The site considered here, on an L,D-TPase catalytic domain-containing protein from Bacillales, poses a chemical problem: much of it is loop, rich in glycine and proline, with aromatic and charged side chains scattered among them. A binder has to match a surface on which polar and nonpolar groups lie side by side. Ours is a 119-residue nanobody, numbered sequentially along its chain. All structures and binding effects described here are computed, and none is measured.

Target sequence: MRRSLLVGLLLAVLVGTPFRTGAETKPLVIVNKAINKLALVRDGRIEAVYPVATGVNAELTPEGLFTVTVKAENPYYRKKGIPGGAPNNPLGTRWIGFNARGTDGRIYGVHGTNNPASIGSYVSQGCVRMHNRDVEHLYERVPIGARVLILRSHEPFSAIAKRYGAVR

Starting binder: EVQLVESGGGLVQPGGSLTLSCAASGFTFSSSLMAWYRQAPGKKRELVAGINPSGKLYYMDSVKGRFTISRDNAKNSVYLQMNSLRAEDTAVYYCAADLGDGDVFTRYWGQGTLVTVSS

The predicted pose of the binder on its target:
């Protein structure tokens, strides 16, 4: 005598899952060299925007869509043999490496700095340089496999992120 | 399996000396950067000294002139000679190895050895 309740209950079983249709997508990091800013796009929104230093052209800071492949805390600066955590280490406190130009994430990356006065300038020789506190914040929110988009554009970050499917 | 085993910690008076040792196994020791780090109570772990494969040395200013890092590749060991010890040198001391020869940089840690500088 209670056939309709069983049918209604079967349809309601799907209610136990959150109705969040948001894809389990990795964050998108957008570096706009035209304005020397980096945006973190996560959970369908622009979560943060940071000042950065980049190179003046594509030969110095490659443009394209890349993947984060390496992360390191207090990275060792092998070129000059400077241990991680040293005040004069030019990589600062974090390394978020990406696979630009067929590399494995140890050549190109987003990293901190020992020279915060350089942030906002076009003085980088290839990497994206951030204040240490900013790259530490980014590091906690950008997993291996996240996308890194580096471009030079007049568009706002919201329009760029929408073209790449990262905002609604 | 990478292993780093520190020894030589203990209680010492101000102005005294200690030698810390770190025995390493499970990797090509002669090609690694070796370093000593320390962590005082309530503080973050900090670099003390480093020595790269070519023998290039690095010291934090707070220990320069008092501490000497060295390595013995035949014994797979790194040492920290600590002289003129001060109360602020009290910490757990950690041996670290940075392994990276074209691959992902990986840092390995020892378990630590306590150094207490107290009268």
């Amino acid at each position: 005598m209670r056939r309709s309740l069983l049918v209604g209950l079967l349809l309601a079983v799907l209610v136990g899952t959150p109705f969040r249709t948001g894809a389990e997508t990795k964050p998108l990091v957008i570096v706009n060299k035209a304005i020397n800013k980096l945006a973190l796009v996560r959970d369908g929104r622009i979560e943060a925007v940071y000042p950065v230093a980049t190179g003046v052209n594509a030969e110095l800071t490659p443009e394209g869509l890349f993947t984060v492949t390496v992360k390191a805390e207090n990275p060792y600066y092998r070129k000059k043999g400077i241990p991680g955590g040293a005040p004069n280490n030019p990589l600062g406190t974090r390394w978020i490496g990406f696979n630009a130009r067929g590399t494995d994430g140890r050549i190109y990356g987003v990293h901190g700095t020992n020279n915060p006065a350089s942030i906002g300038s076009y003085v980088s020789q290839g990497c994206v340089r951030m204040h240490n506190r900013d790259v530490e914040h980014l590091y906690e929110r950008v997993p291996i496999g996240a996308r890194v988009l580096i471009l030079r554009s007049h568009e706002p970050f919201s329009a760029i992120a929408k073209r790449y499917g990262a905002v609604r | 399996e990478v292993q780093l085993v520190e020894s030589g910690g203990g209680l010492v008076q101000p102005g005294g000396s200690l030698t810390l040792s770190c025995a390493a196994s499970g990797f090509t020791f002669s090609s690694s950067l070796m370093a000593w780090y320390r962590q005082a109570p309530g503080k973050k772990r900090e670099l003390v000294a480093g020595i790269n494969p070519s023998g290039k040395l690095y010291y934090m200013d707070s220990v320069k002139g008092r501490f000497t890092i060295s390595r013995d590749n035949a014994k797979n060991s790194v040492y920290l000679q600590m002289n003129s010890l001060r109360a602020e040198d009290t910490a757990v001391y950690y041996c670290a190895a940075d392994l990276g020869d074209g691959d992902v940089f990986t840092r390995y840690w020892g378990q630590g050895t306590l150094v207490t500088v107290s009268s």

Each step makes a change to the reference, meaning the best design so far, and is compared with it.

## Step 1: D103R

The D103R substitution enhances predicted affinity and is carried forward. In the binder's CDR3, Asp103 only grazes target Arg106. Arg103 lies against target Trp95 and forms a backbone-to-backbone hydrogen bond with Arg106, while binder Val104 gains contact with target Pro75. The longer side chain probably offers more packing surface and helps seat the loop.

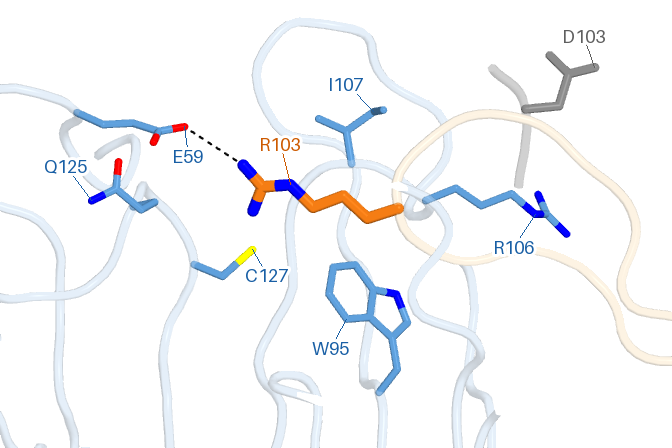
D103R, with the old binder laid onto the new pose, shows the old side chain in gray, the new in orange, and target residues including Trp95 and Arg106 in blue. The close-ups each come from a single predicted structure, whose polar contacts are dashed; a bond that most other predictions lack is treated as absent in the text.

## Step 2: R107I

With R107I in place, the binder is expected to bind far worse. Arg107, in CDR3, hydrogen-bonds to the backbone of target Glu73 and Asn74. Isoleucine has no side-chain donor to replace it, which may explain why the variant cannot be placed reliably on the target.

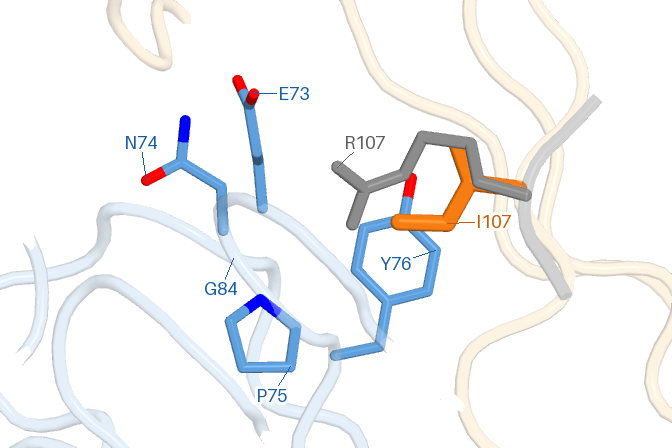
R107I is shown beside target Glu73, Asn74 and Pro75.

## Step 3: R103A

The R103A variant is a much weaker binder than the reference in the prediction. Ala103 keeps both the contact with target Trp95 and the backbone bond to Arg106, but binder Val104 loses target Pro75. These small differences hardly explain so large a drop, though they suggest that the backbone bond alone is insufficient.

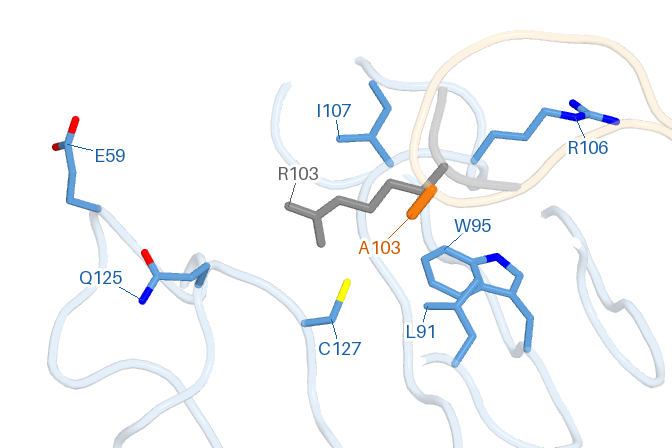
R103A is shown among target Leu91, Trp95, Arg106 and Ile107.

## Step 4: R107S

For R107S, computed affinity declines sharply from the reference. No convincing complex emerges. Serine can donate a hydrogen bond, but it is probably too short to reach the backbone of target Glu73 and Asn74 as arginine does. Taken with isoleucine, it suggests that this position needs both reach and donors.

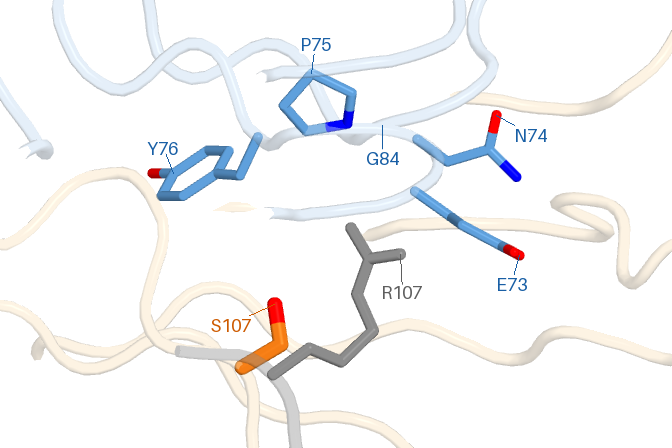
R107S appears with target Glu73, Asn74 and Tyr76.

## Step 5: D98N

The D98N substitution reduces predicted affinity. Asp98, in CDR3, rests against target Tyr76, and asparagine does the same, so the contacts do not explain the loss. The two side chains are nearly identical in shape, which points tentatively to a role for the carboxylate's charge or hydrogen-bonding pattern.

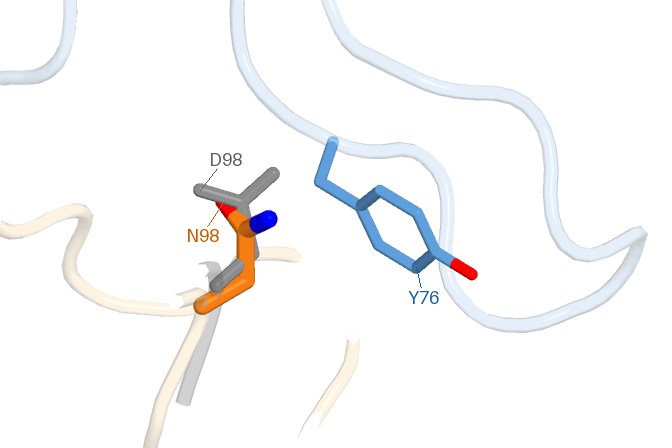
D98N is shown next to target Tyr76.

## Step 6: R103L

With R103L in place, the binder is modelled to bind worse. Leu103 retains the contact with target Trp95 and the backbone bond to Arg106, and it also reaches target Tyr77. Added nonpolar contact apparently does not make up for arginine's length or charge.

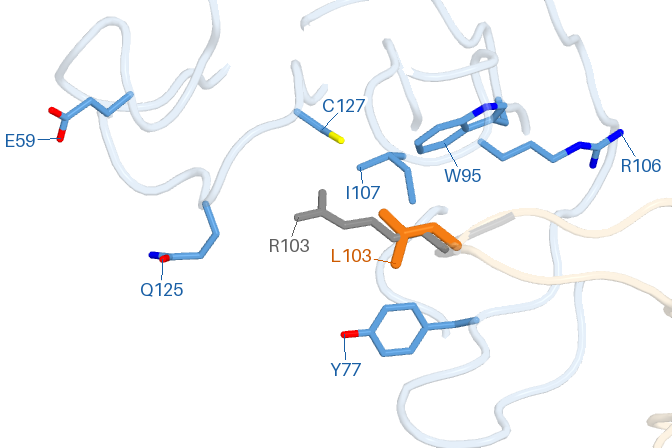
R103L is shown with target Tyr77, Trp95 and Arg106.

## Step 7: R103P

The R103P variant is predicted to be far weaker than the reference. Proline sits against target Arg106 and Ile107, giving up Trp95 and the backbone bond, and binder Val104 moves from target Pro75 to Arg106. Proline lacks an amide hydrogen and restricts the main chain, and either property could disrupt the backbone pairing.

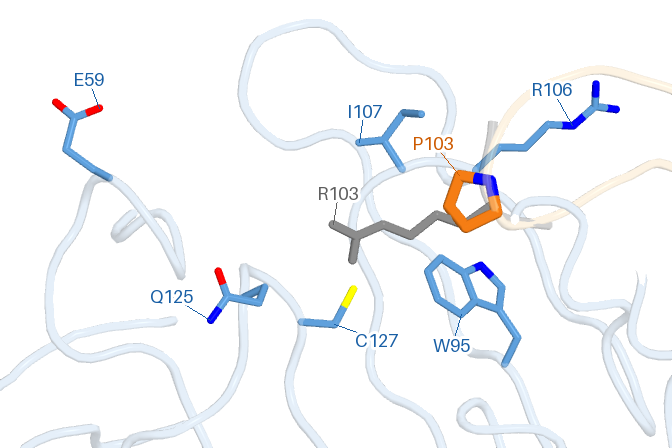
R103P appears among target Trp95, Arg106 and Ile107.

## Step 8: Y58I

Y58I brings a steep decline in computed affinity. Tyr58, in CDR2, lies against target Pro83 and Ala86, whereas the isoleucine variant has no dependable binding geometry. Aromatic rings stack well on proline, and a branched aliphatic side chain probably cannot supply the same flat face.

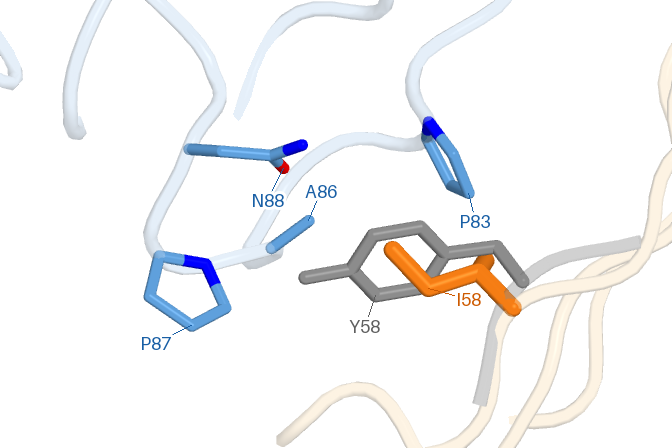
Y58I is shown beside target Pro83, Ala86, Pro87 and Asn88.

## Step 9: D98M

The D98M substitution greatly reduces predicted affinity. Binder Asp98 contacts target Tyr76, but with methionine the complex is too uncertain to read. Since asparagine costs less, the position seems to prefer a short polar side chain, with the acid best among those tried.

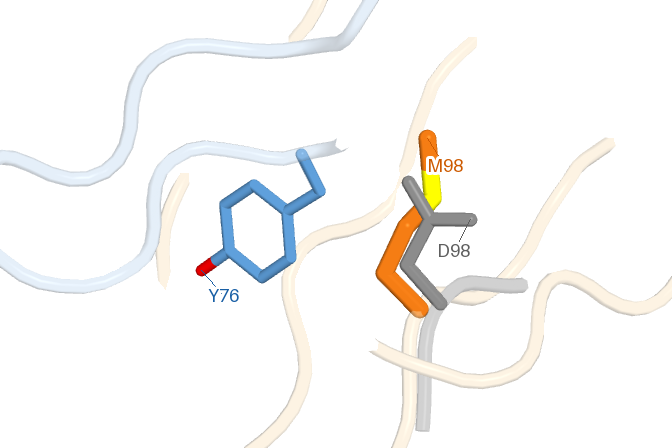
D98M appears alongside target Tyr76.

## Step 10: R103I

With R103I in place, weaker binding is expected. Ile103 meets target Leu91, Trp95 and Ile107 but loses the backbone bond to Arg106. Binder Val104 trades target Pro75 for Val70, and binder Phe105 takes over Pro75. Leucine keeps the backbone bond and also falls short, so the missing arginine side chain is the likely common cause.

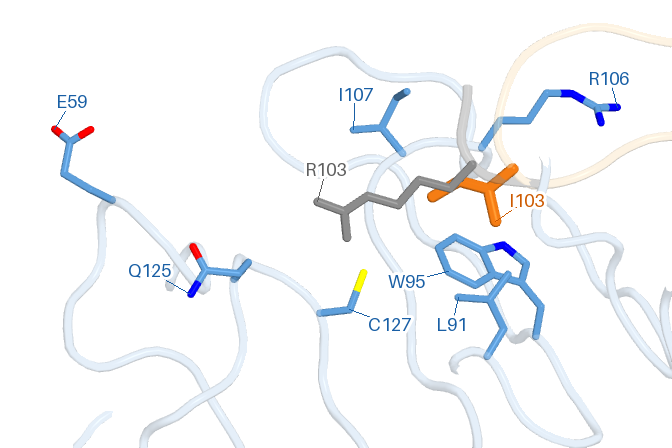
R103I is shown among target Leu91, Trp95 and Ile107.

## Step 11: L33W

The L33W variant is about equal to the reference in predicted binding, so leucine stays. Leu33, in CDR1, touches target Tyr76 and Pro83. Tryptophan gives up Pro83 but both contacts and hydrogen-bonds to Tyr76, and binder Phe105 gains a backbone hydrogen bond to target Arg106. The gains and the loss may roughly cancel.

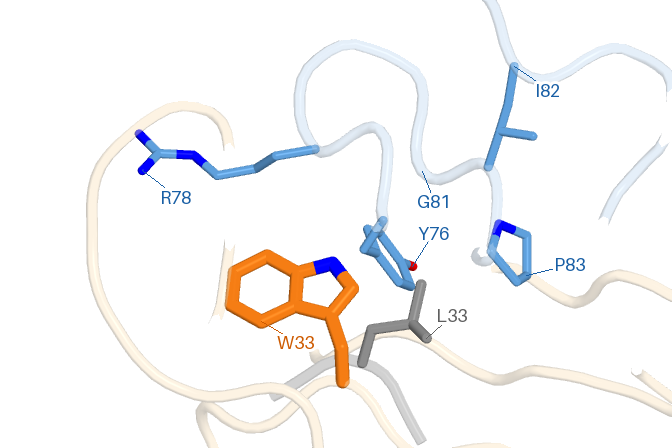
L33W is shown with target Tyr76, Arg78 and Pro83.

## Step 12: F105I

For F105I, modelled affinity falls below the reference. Phe105, in CDR3, leans on target Tyr76. With isoleucine the pose shifts, and the new residue pairs with the backbone of target Lys71 and Glu73 while touching Ala72. Binder Arg103 switches its backbone bond from target Arg106 to Lys71, and binder Asp98 and Leu47 lose target Tyr76 and Gly85, respectively. New contacts from binder Tyr58 and Gly102 apparently do not compensate.

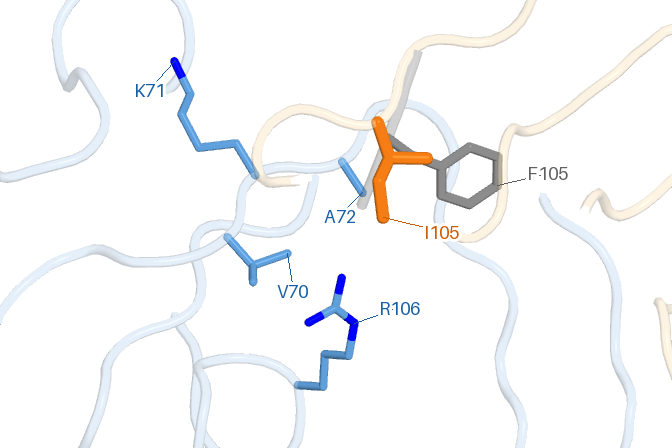
F105I, with the old binder laid onto the new pose, is shown near target Val70, Lys71, Ala72 and Arg106.

## Step 13: G50L

The G50L substitution sharply reduces predicted affinity. Gly50, in CDR2, just brushes target Pro83, and the leucine variant finds no credible placement. A lightly contacting glycine can matter for the space it leaves, and leucine probably takes room that the target loop needs.

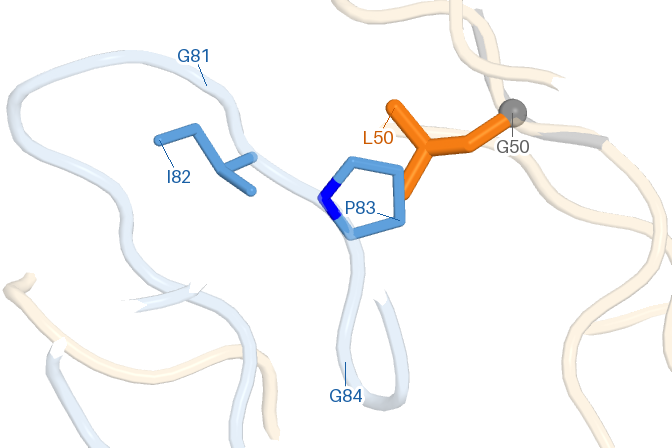
G50L, laid onto the earlier design's pose, is shown against target Gly81, Ile82, Pro83 and Gly84.

## Step 14: Y58W

With Y58W in place, the binder is predicted to bind worse. Trp58 keeps target Pro83 and Ala86, reaches Pro87 and hydrogen-bonds to Asn88, but binder Met60 loses its own contact with Pro87. An aromatic ring is tolerated better than isoleucine here, although the larger one may crowd its neighbour.

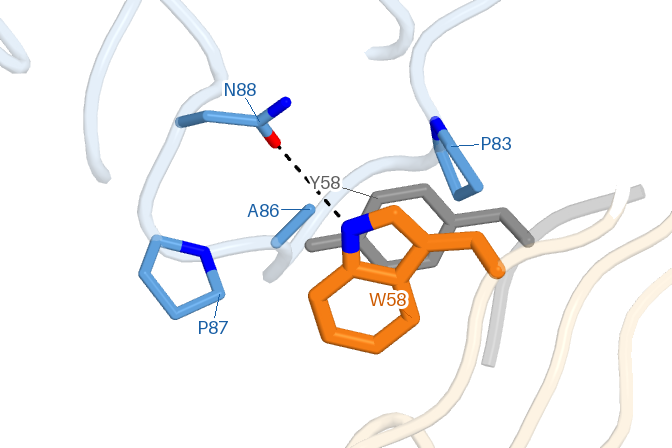
Y58W appears beside target Pro83, Ala86, Pro87 and Asn88.

## Step 15: G50E

The G50E variant is computed to be a far weaker binder than the reference. Where glycine allows a close approach to target Pro83, glutamate yields no trustworthy complex. A charged and a nonpolar replacement fare alike, which suggests that bulk is the problem.

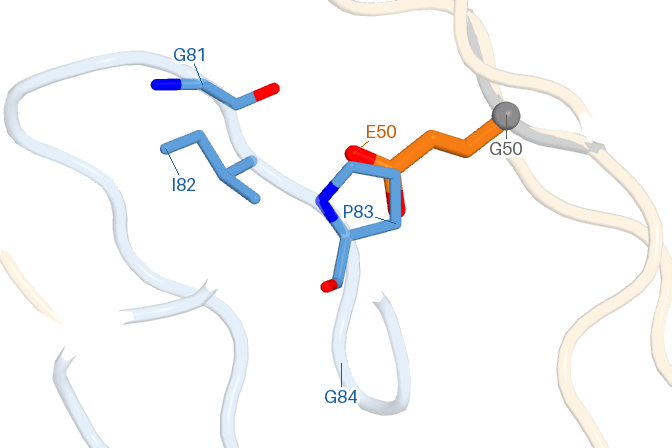
G50E, laid onto the earlier design's pose, is shown near target Ile82, Pro83 and Gly84.

## Step 16: D101R

D101R improves predicted affinity over the reference and is carried forward. Asp101, in CDR3, makes only glancing contact with target Arg78 and Arg106, and Arg101 merely skims Arg106. These contacts do not explain the gain. Removing a negative charge near target Asp104 is one possible reason.

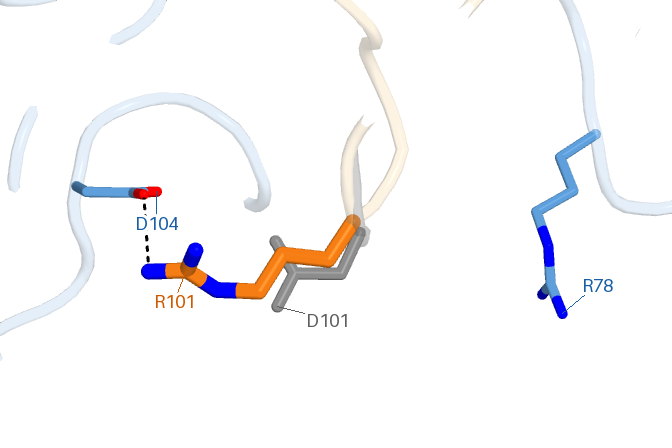
D101R is shown with target Arg78 and Asp104.

## Step 17: F105G

The F105G substitution enhances predicted affinity and joins the reference. Before the change, Phe105 lies against target Tyr76 and Arg78, whereas glycine has only faint contact with these and Arg106. Meanwhile CDR2 resettles: binder Asn52 meets target Gly81 and hydrogen-bonds to its backbone, and binder Tyr58 gains target Ile82 while releasing Ala86 and Asn88. Binder Lys56 loses its bond to the backbone of target Lys80. Because isoleucine does not help here, the benefit may come from glycine's minimal size or its flexibility.

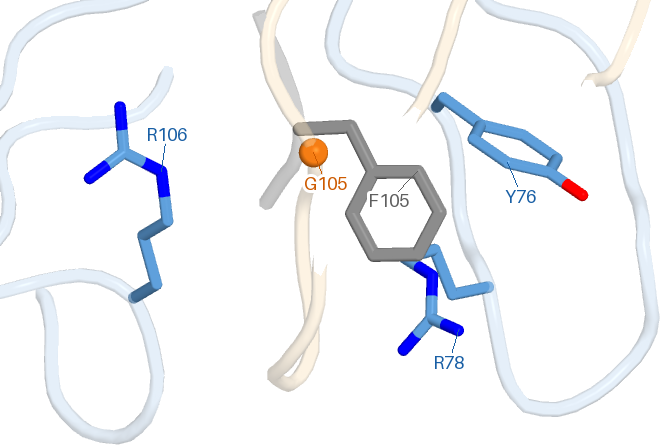
F105G is shown among target Tyr76, Arg78 and Arg106.

## Step 18: R101N

With R101N in place, the binder is expected to bind about the same, and arginine stays. In the present reference, Arg101 forms a salt bridge with target Asp104, while Asn101 only brushes target Arg78 and Arg106. The bridge thus seems dispensable, and the earlier gain may owe more to removing aspartate than to adding a positive charge.

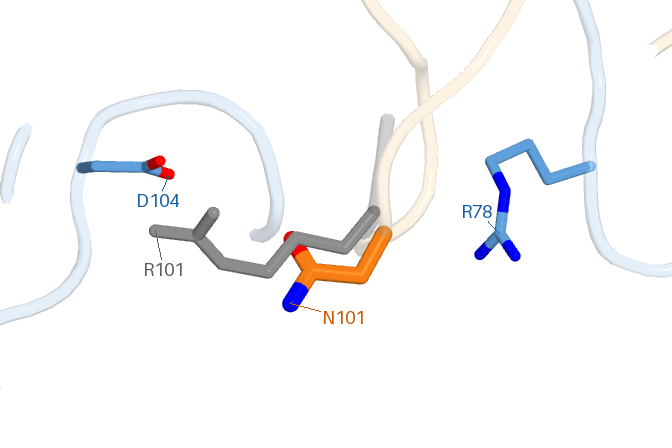
R101N appears near target Arg78 and Asp104.

## The resulting design

The best design of the series carries D101R, D103R and F105G. It is predicted to bind far better than the start, and its interface is modelled with confidence.

Final binder: EVQLVESGGGLVQPGGSLTLSCAASGFTFSSSLMAWYRQAPGKKRELVAGINPSGKLYYMDSVKGRFTISRDNAKNSVYLQMNSLRAEDTAVYYCAADLGRGRVGTRYWGQGTLVTVSS

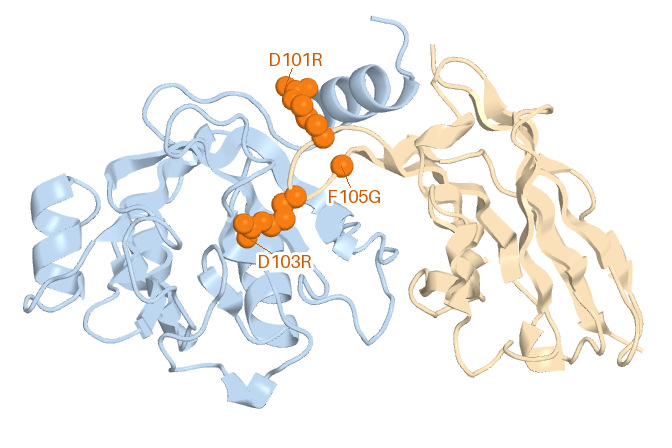
The whole final complex is shown with the target in pale blue, the binder in pale orange, and the side chains that differ from the start as orange spheres.

## What this target wants

The predictions favor a binder whose CDR3 hydrogen-bonds to the target's backbone. That calls for a long donor, arginine, at binder position 107 to reach target Glu73 and Asn74. Arginine is also preferred at 103, where in the final complex it touches target Ile107 and Cys127 and joins binder Val104 in pairing with the backbone of target Arg106. Elsewhere in CDR3, the preferences are aspartate at 98, glycine at 105, and arginine or asparagine at 101.

Around target Pro83, the models favor tyrosine at binder position 58 and the open space of glycine at 50, with either leucine or tryptophan at 33. The binder's framework adds Tyr37, Leu47 and Met60 along the same loop, and a salt bridge from Lys44 to target Glu136, though no change tests these.

The largest predicted penalties come from filling position 50, removing the ring at 58, putting methionine at 98, using alanine or proline at 103, and shortening 107. Aliphatic replacements at 103 or 105 are also best avoided, even when they bring new contacts.